The target is a bacterial ParE-like toxin domain-containing protein.

Target sequence: MISRTAERFRKLLADLPKETQRQAREAYAQFKKDPYYPGLHFKRVHSKRPIYAVRISREYRALGIQQDSEIIWFWVGSHTDYDNILKQLRHA

Starting nanobody, numbered sequentially along the chain: EVQLLESGGGEVQPGGSLRLSCAASGFTFSSADMSWYRQAPGKQREWVSTIKSDGSINYAESVKGRFTISRDNAKNTLYLQMSSLRAEDTAVYYCAKTQELSVRGFHLELIYWGQGTLVTVKP

Predicted structure:
Amino acid sequence: MISRTAERFRKLLADLPKETQRQAREAYAQFKKDPYYPGLHFKRVHSKRPIYAVRISREYRALGIQQDSEIIWFWVGSHTDYDNILKQLRHA
Amino acid sequence: EVQLLESGGGEVQPGGSLRLSCAASGFTFSSADMSWYRQAPGKQREWVSTIKSDGSINYAESVKGRFTISRDNAKNTLYLQMSSLRAEDTAVYYCAKTQELSVRGFHLELIYWGQGTLVTVKP
């Protein structure tokens, strides 16, 4: 599975605390080695669209969309904001 | 974490004026599109106005000419100047950060909401 980041993801990441940015880079590297590494908590979060989440840290999550053999990470942020997005995805 | 805190609501006579403020934190304010929404009792939340990061502004037809949206990027604050207020303007007013996400045909508009501030226009 090819793993890519969208421009919006990189802008969102740059707004996060520097320690979180480091943890995100570590999670991205781990995902490229093994997407199913248990600490990533890689899972599908939408019933119809191929939208997936990973855990960056206790407080932070990332979202990606899979198309073909590629996943594109498009969002990263706090667990609180993540929960709000999941609510919005259920209505989309 | 996106945080939005509205203030400036209150009671006002018809024809009166109020200025709403929204203090923002947890994101780069100057790069964000910001909006006001409102929700009258028993009604669905409706869009009022948007000011984009590039400075472009749009209003709902019902408020054009009476409301002015503005922002102060140095203070991370969004404003709504309301004039010529009418009874139908009575609502809880919400500050919102909106973010469009588009990837390979997937489109989502995310809305981050404030707590709201009540505006009551007395009969």
């Amino acid at each position: 599975m090819i793993s890519r980041t969208a421009e919006r993801f990189r802008k969102l990441l740059a707004d996060l605390p520097k320690e979180t940015q480091r943890q995100a880079r570590e999670a991205y590297a781990q995902f490229k080695k093994d997407p199913y590494y248990p600490g990533l908590h890689f899972k599908r979060v939408h019933s119809k669209r191929p939208i997936y989440a990973v855990r960056i840290s206790r407080e932070y999550r990332a979202l990606g969309i899979q198309q073909d053999s590629e996943i594109i990470w498009f969002w990263v942020g706090s667990h609180t904001d993540y929960d709000n997005i999941l609510k919005q995805l259920r209505h989309a | 974490e996106v945080q939005l805190l509205e203030s400036g609501g209150g009671e006002v006579q018809p024809g009166g004026s109020l200025r709403l403020s929204c203090a923002a934190s947890g994101f780069t304010f100057s790069s964000a599109d910001m909006s006001w929404y409102r929700q009258a009792p028993g009604k669905q939340r409706e869009w009022v106005s948007t000011i984009k990061s590039d400075g472009s502004i749009n209003y709902a037809e019902s408020v054009k000419g009476r409301f002015t949206i503005s922002r102060d990027n140095a203070k991370n604050t969004l404003y709504l100047q309301m004039s010529s207020l009418r009874a139908e303007d009575t609502a809880v007013y919400y500050c919102a950060k909106t973010q469009e996400l588009s990837v390979r045909g997937f489109h989502l508009e995310l809305i981050y909401w404030g707590q709201g501030t009540l505006v009551t226009v007395k009969p």

Every structure here is computed, and every effect on binding is a judgment drawn from a predicted interface rather than a measurement.

## Variant 1: Q99S, R104G, F106L

All three mutations lie in the binder's CDR3 loop. Q99 rests on target R8, and F106 on target R49, I51, I65 and F74. R104 contacts target Q67 and I72, with a backbone hydrogen bond to Q67 and a salt bridge to target E70.

Predicted affinity is lower, so the starting design remains the current lead. The variant has no reliable pose to inspect. Shrinking three contacting side chains probably costs packing as well as the salt bridge, but their effects cannot be separated.

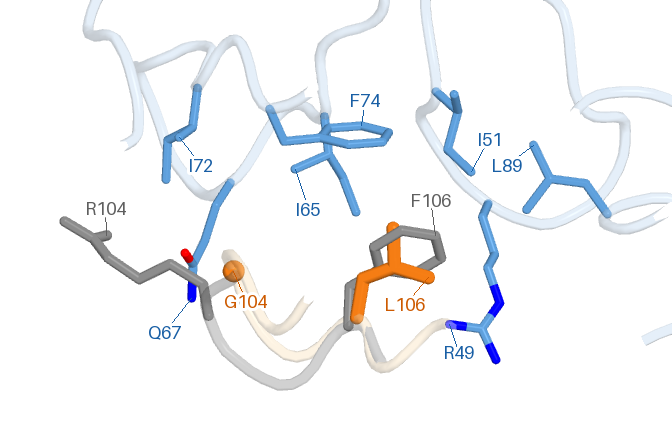
F106L and R104G near target R49, I65, Q67 and F74, with old side chains gray, new ones orange and target residues blue. Each close-up shows one of several predicted models, with close polar atoms joined by dashes; only those that persist from model to model count as bonds in the text.

## Variant 2: V103I, F106I

In CDR3, V103 lies against target I65 and I72, while F106 covers the neighboring patch around target I51 and F74. Both become isoleucine.

Predicted affinity is essentially unchanged, and the pair is not kept. I103 additionally reaches target F74, while I106 shifts to target P50, I65 and Q67. Binder L108 trades target L89 for R49. The packing seems rearranged without net gain.

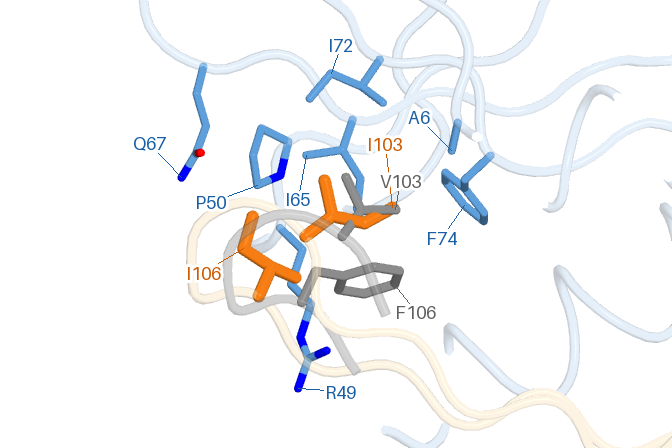
F106I and V103I beside target P50, I65, I72 and F74.

## Variant 3: Q99F, F106I

Binder Q99, which contacts target R8, becomes aromatic, while position 106 again gives up the ring that meets target I51 and F74.

The calculation shows no clear preference, and the current lead stands. F99 spans target R8, L12 and F74, I106 meets target P50 and I65, and binder H107 gains a backbone hydrogen bond to target R49. However, binder L101, V103 and L108 lose contact with target R8, I65 and L89, respectively, which may cancel the gains.

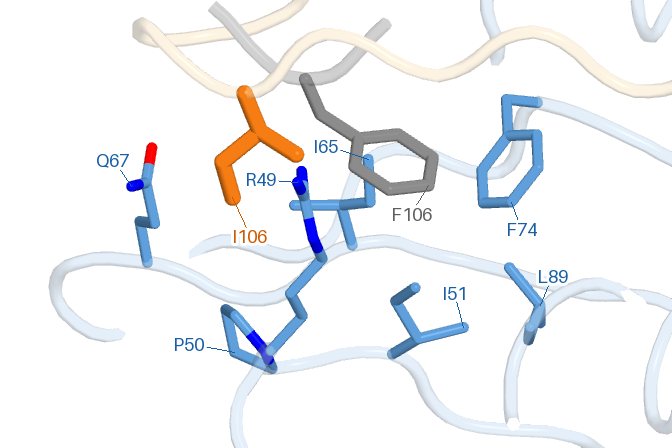
F106I among target R49, P50, I51 and I65.

## Variant 4: L108I, I111Y

Farther along CDR3, L108 leans on target L89, and I111 makes backbone hydrogen bonds with target N84 and Q88. All these partners are helical.

The pair is predicted to stabilize the complex, and this variant becomes the current lead. I108 touches target A92 as well as L89, Y111 keeps the backbone bonds, and binder L110 picks up target Q88. A closer fit along the helix is a plausible reason, though neither mutation is tested alone.

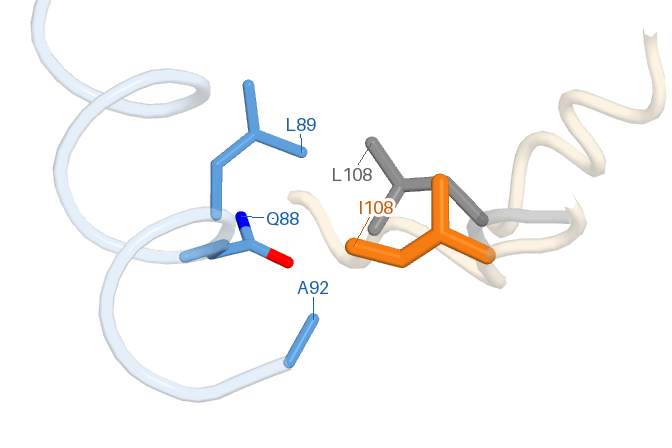
L108I beside target Q88, L89 and A92.

## Variant 5: E100T, F106L, L110Y

In the current lead's CDR3, E100 has a backbone hydrogen bond to target R8, F106 still covers the patch around target I65, and L110 sits against target I85 and Q88.

This combination is strongly disfavored by the calculation and is dropped. No dependable binding geometry emerges. Tyrosine may be too bulky against the helix, although F106L, also present in variant 1, is another suspect.

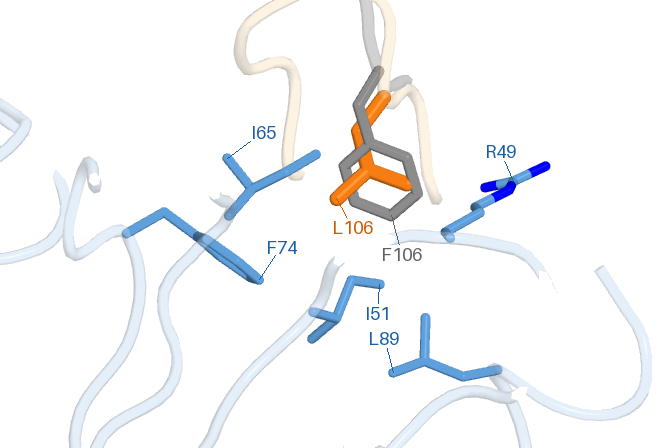
F106L with target R49, I51, I65 and F74.

## Variant 6: L110H, Y111W

These mutations alter binder L110, in contact with target I85 and Q88, and its neighbor Y111, which has backbone bonds to target N84 and Q88.

Predicted affinity is far lower, leaving the current lead in place. The binder's position is too uncertain to assign contacts. A polar histidine could be a poor partner for target I85, but the larger tryptophan may contribute too.

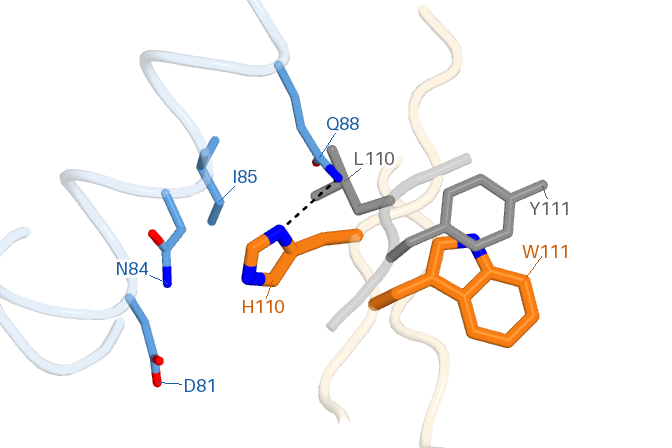
L110H and Y111W near target D81, N84, I85 and Q88.

## Variant 7: S102Q, L110K

CDR3 residue S102, which only grazes target R8, grows to glutamine. L110, against target I85 and Q88, becomes a positively charged lysine.

The mutations are predicted to destabilize the complex greatly and are discarded. Without a trustworthy pose, the explanation is tentative: burying a charge against the target's nonpolar I85 would be costly.

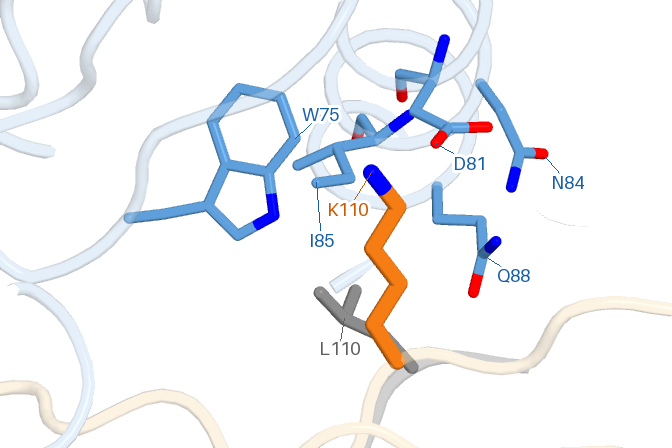
L110K laid onto the earlier design's pose, near target W75, I85 and Q88.

## Variant 8: V103E, Y112R

Both CDR3 positions receive a charge. In the current lead, V103 nestles among target I65, I72 and F74, and Y112 lies against target D81.

The calculation heavily disfavors the variant, so it is not carried forward. Its pose is unresolved. Glutamate probably suits the hydrophobic strand surface poorly, and any attraction between R112 and target D81 is not enough to rescue the pair.

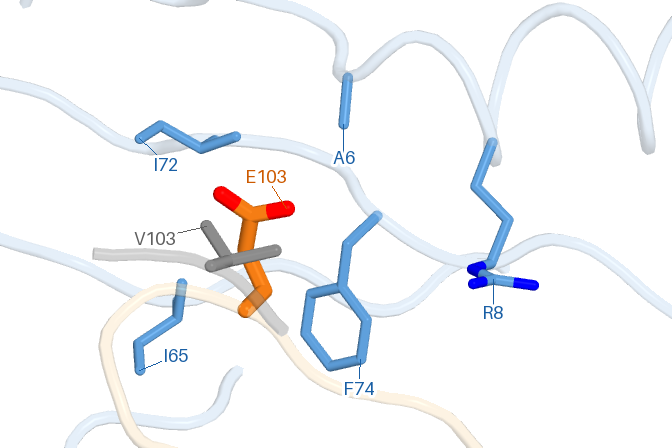
V103E beside target I65, I72 and F74.

## Variant 9: Q99F, F106I

The mutations of variant 3 return, now alongside I108 and Y111. Here binder Q99 only brushes target R8, L12 and W75, while F106 contacts target R49, I51, I65 and F74.

Predicted affinity is higher, making this the current lead. F99 settles against target R8, L12, F74 and W75, and I106 moves to target P50 and I65. Binder H107 gains its backbone bond to target R49, and I108 exchanges target L89 for I65. These gains apparently outweigh binder L110 leaving target Q88 and binder E1 approaching the like-charged target D81. The same pair was neutral earlier, so its value depends on the surrounding loop.

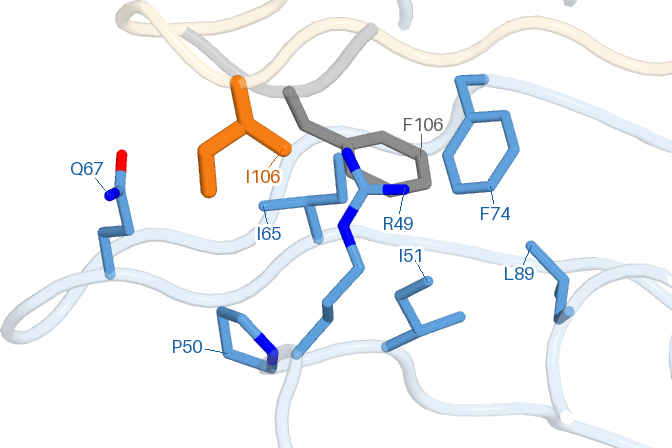
F106I amid target R49, P50, I65 and F74.

## Variant 10: I106T, H107W, L110M

Binder I106 touches target P50 and I65, H107 makes the backbone bond to target R49, and L110 now rests on target I85 and L89.

A large destabilization is predicted, and the current lead stays. The variant cannot be placed with confidence. Threonine's hydroxyl on a nonpolar patch, tryptophan's bulk and methionine's flexibility are all possible causes.

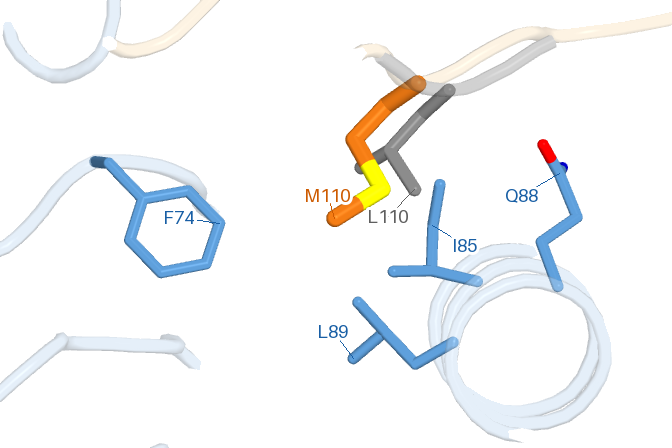
L110M near target F74, I85, Q88 and L89.

## Variant 11: G26S, V103I, L110V

G26, in CDR1, has no persistent target contact. In CDR3, V103 grows by a carbon beside target I65 and I72, while L110 shrinks by one beside target I85 and L89.

The variant is strongly favored by the calculation and becomes the current lead. I103 extends to target F74, V110 adds target Q88, and binder I108 regains target L89. S26 stays clear of the target. The compact valine may let the loop seat better on the helix while isoleucine fills space over the strands, but their individual shares are unknown.

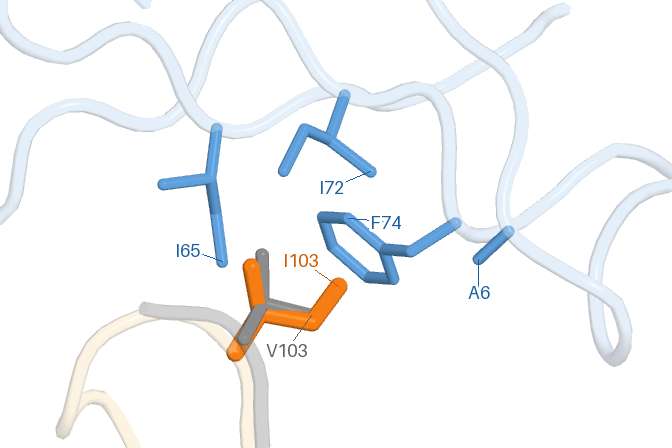
V103I with target A6, I65, I72 and F74.

## Variant 12: H107R, Y111I

Binder H107 and Y111 make backbone hydrogen bonds to target R49 and Q88, respectively. The first becomes arginine and the second reverts to isoleucine.

Predicted affinity is much lower, and neither mutation is kept. Both bonds survive, but binder V110 loses target Q88 and L89, and binder L101 loses target R8. These side chains may help shape the loop even though their direct contacts involve the backbone.

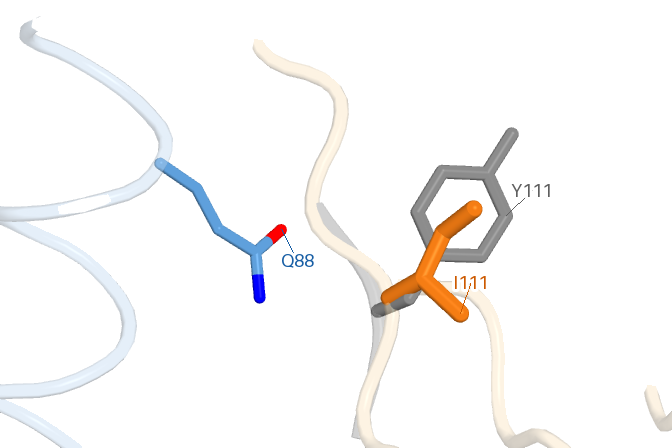
Y111I beside target Q88.

## Variant 13: S31D, Y111I

S31, in CDR1, has no lasting contact with the target. Its mutation accompanies the reversion of binder Y111, which bonds to target Q88.

The calculation disfavors this pair, so the current lead holds. D31 only skims target K11, and I111 retains the backbone bond. The contacts do not explain the decline, though Y111I is shared with the previous variant.

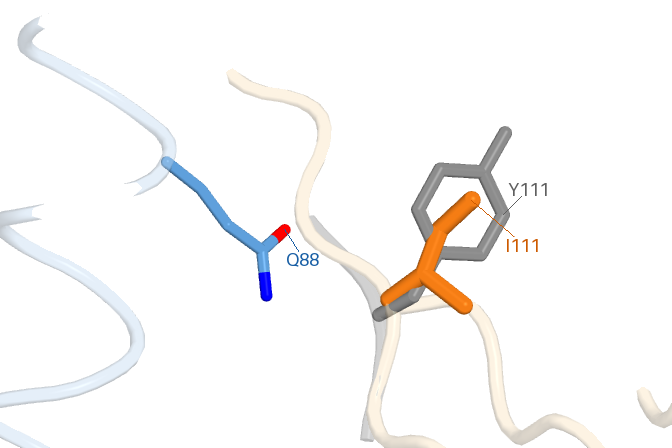
Y111I and the nearby target Q88.

## Variant 14: N58S, H107R, Y111I

N58 lies in CDR2, without a stable target contact. It changes together with binder H107 and Y111, the backbone partners of target R49 and Q88.

The trio is predicted to destabilize the complex substantially and is set aside. S58 finds no partner and the backbone bonds persist, but binder V110 again loses target Q88 and L89. The resemblance to variant 12 points to the shared CDR3 mutations.

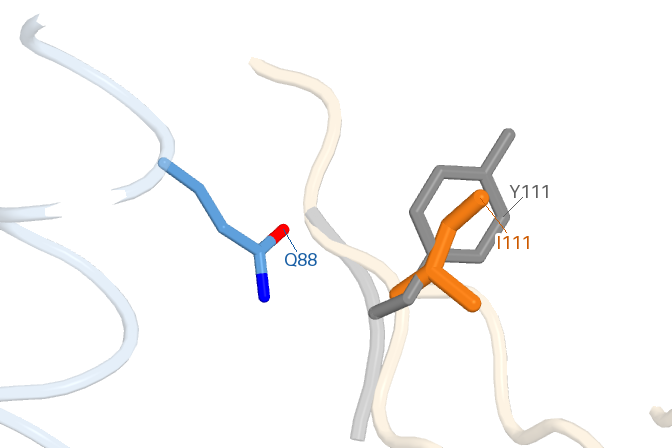
Y111I shown with target Q88.

## Variant 15: S26G, S31D

Neither CDR1 serine contacts the target consistently. One returns to glycine and the other becomes acidic.

Predicted affinity stays about level, and the current lead is retained. Neither new residue engages the target. Unless their effects cancel, both positions tolerate these changes, suggesting that variant 11 owes its gain mainly to CDR3 and variant 13 its loss to Y111I.

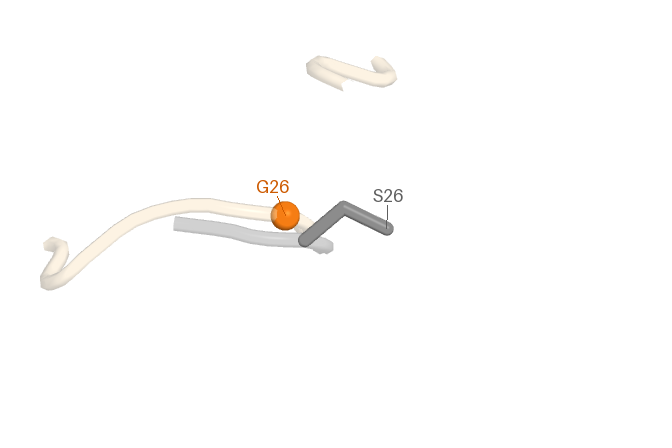
S26G, with no target residue close enough to draw.

## Variant 16: T98W, I106W

Two CDR3 residues become tryptophan: T98, at the fringe of target R8, and I106, which lies on target P50 and I65.

This variant is sharply disfavored and goes no further. W98 makes no steady contact, whereas W106 reaches target R49, I51, F74 and L89. Binder F99 gains target I85 but loses L12 and F74. The added bulk may displace F99, so a large ring's new contacts need not help the interface overall.

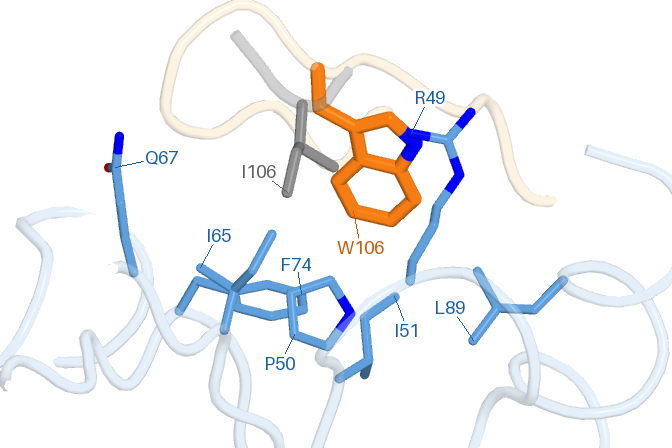
I106W among target R49, I51, F74 and L89.

## Variant 17: T98S, H107R, Y111I

Binder T98, in glancing contact with target R8, loses a methyl group. H107 and Y111, bonded to target R49 and Q88, change as before.

Predicted affinity is far lower than for the current lead, which remains. S98 has no regular contact, both backbone bonds hold, and binder L101 loses target R8. Binder V110 keeps its contacts this time, so their loss cannot fully explain the recurring penalty of H107R with Y111I.

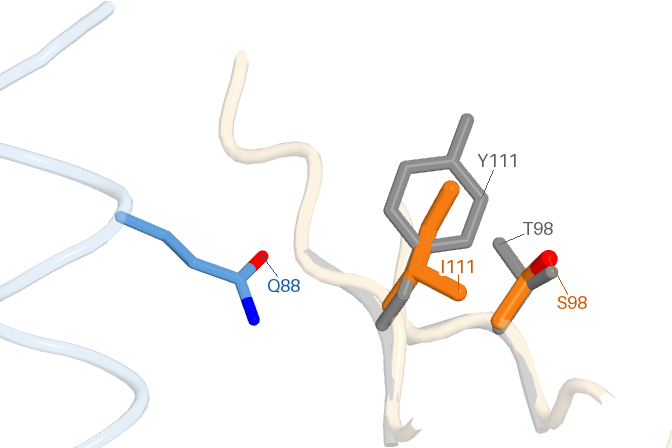
Y111I and T98S, with target Q88.

## Variant 18: I103V, H107A, Y111F

Each mutation trims a CDR3 side chain. I103 contacts target I65, I72 and F74, while H107 and Y111 supply the backbone bonds to target R49 and Q88.

The complex is predicted to be greatly destabilized, and the variant is dropped. No convincing pose is found. Reduced packing at 103 or altered loop support at 107 and 111 could be responsible, so this does not show whether the tyrosine hydroxyl matters.

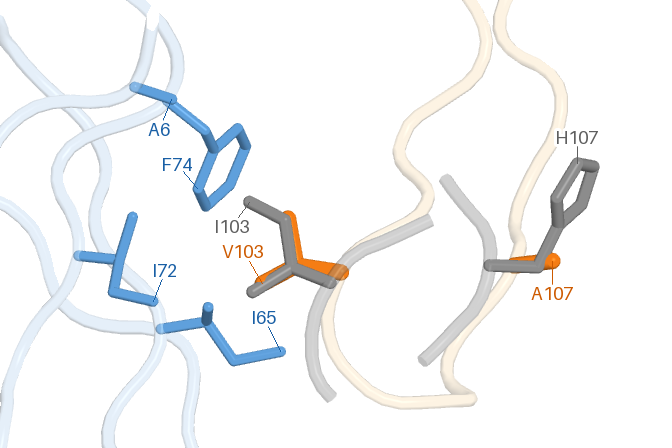
I103V and H107A, with target I65, I72 and F74.

## Variant 19: N58S, Y111I

Binder N58 has no steady target partner, and Y111 bonds to target Q88. This repeats variant 14 while leaving H107 intact.

Predicted affinity is lower, so the current lead is unchanged. S58 remains unengaged and I111 keeps the backbone bond, leaving the loss unexplained by contacts. The drop is smaller than in variant 14, which implies an added cost from H107R, perhaps from placing a positive charge near target R49.

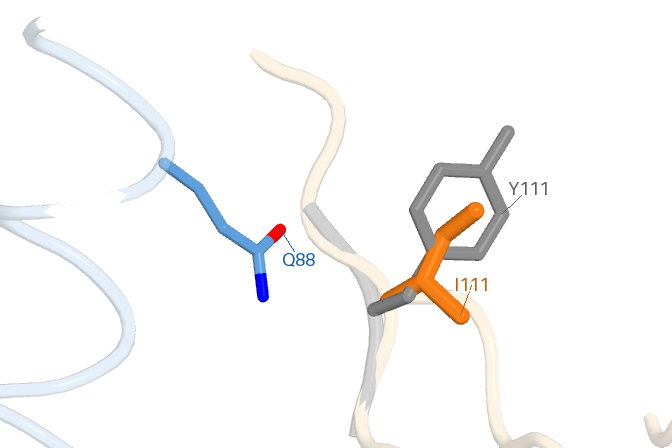
Y111I next to target Q88.

## What the predictions favor

The best design overall is variant 11, with far higher predicted affinity than the start and a confidently modelled interface. It carries G26S, Q99F, V103I, F106I, L108I, L110V and I111Y.

Final sequence: EVQLLESGGGEVQPGGSLRLSCAASSFTFSSADMSWYRQAPGKQREWVSTIKSDGSINYAESVKGRFTISRDNAKNTLYLQMSSLRAEDTAVYYCAKTFELSIRGIHIEVYYWGQGTLVTVKP

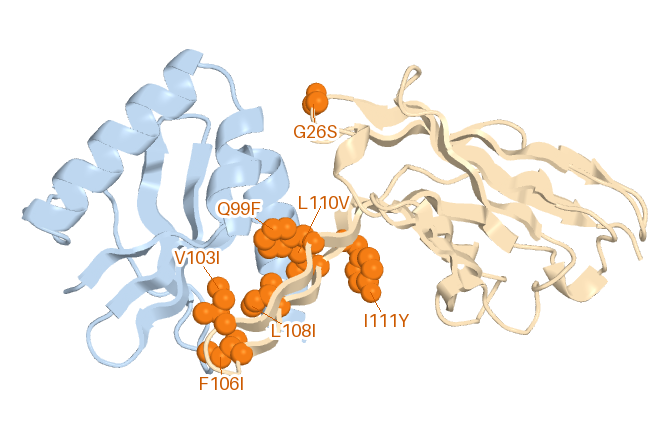
The final complex, with the target pale blue, the binder pale orange and side chains that differ from the start as orange spheres.

The predictions favor a CDR3 that lays well-fitted hydrophobic side chains across the target's strands and adjoining helices. Phenylalanine at binder position 99 covers target R8, L12, F74 and W75, with binder L101 alongside. Isoleucines at 103, 106 and 108 gather around target I65, and a small valine at 110 fits against target I85, Q88 and L89. These residues are favored in combination: Q99F with F106I helps only once I108 and Y111 are present.

Polar contacts surround this core. Binder R104 pairs with target E70, Y112 hydrogen bonds to target W75, and T28 to target D15. Backbone bonds link binder V2, E100, H107 and Y111 to target D81, R8, R49 and Q88, respectively. Side chains matter even there, with histidine favored over arginine at 107 and tyrosine over isoleucine at 111.

The calculations disfavor variants carrying a charge at binder position 103, a larger or polar residue at 110, or leucine, threonine or tryptophan at 106, as well as those that replace R104 or Y112. Each of those mutations comes with others, so the warnings are provisional. Overall, the predictions favor modest adjustments of nonpolar shape that preserve the polar links and keep charge and excess bulk out of the core.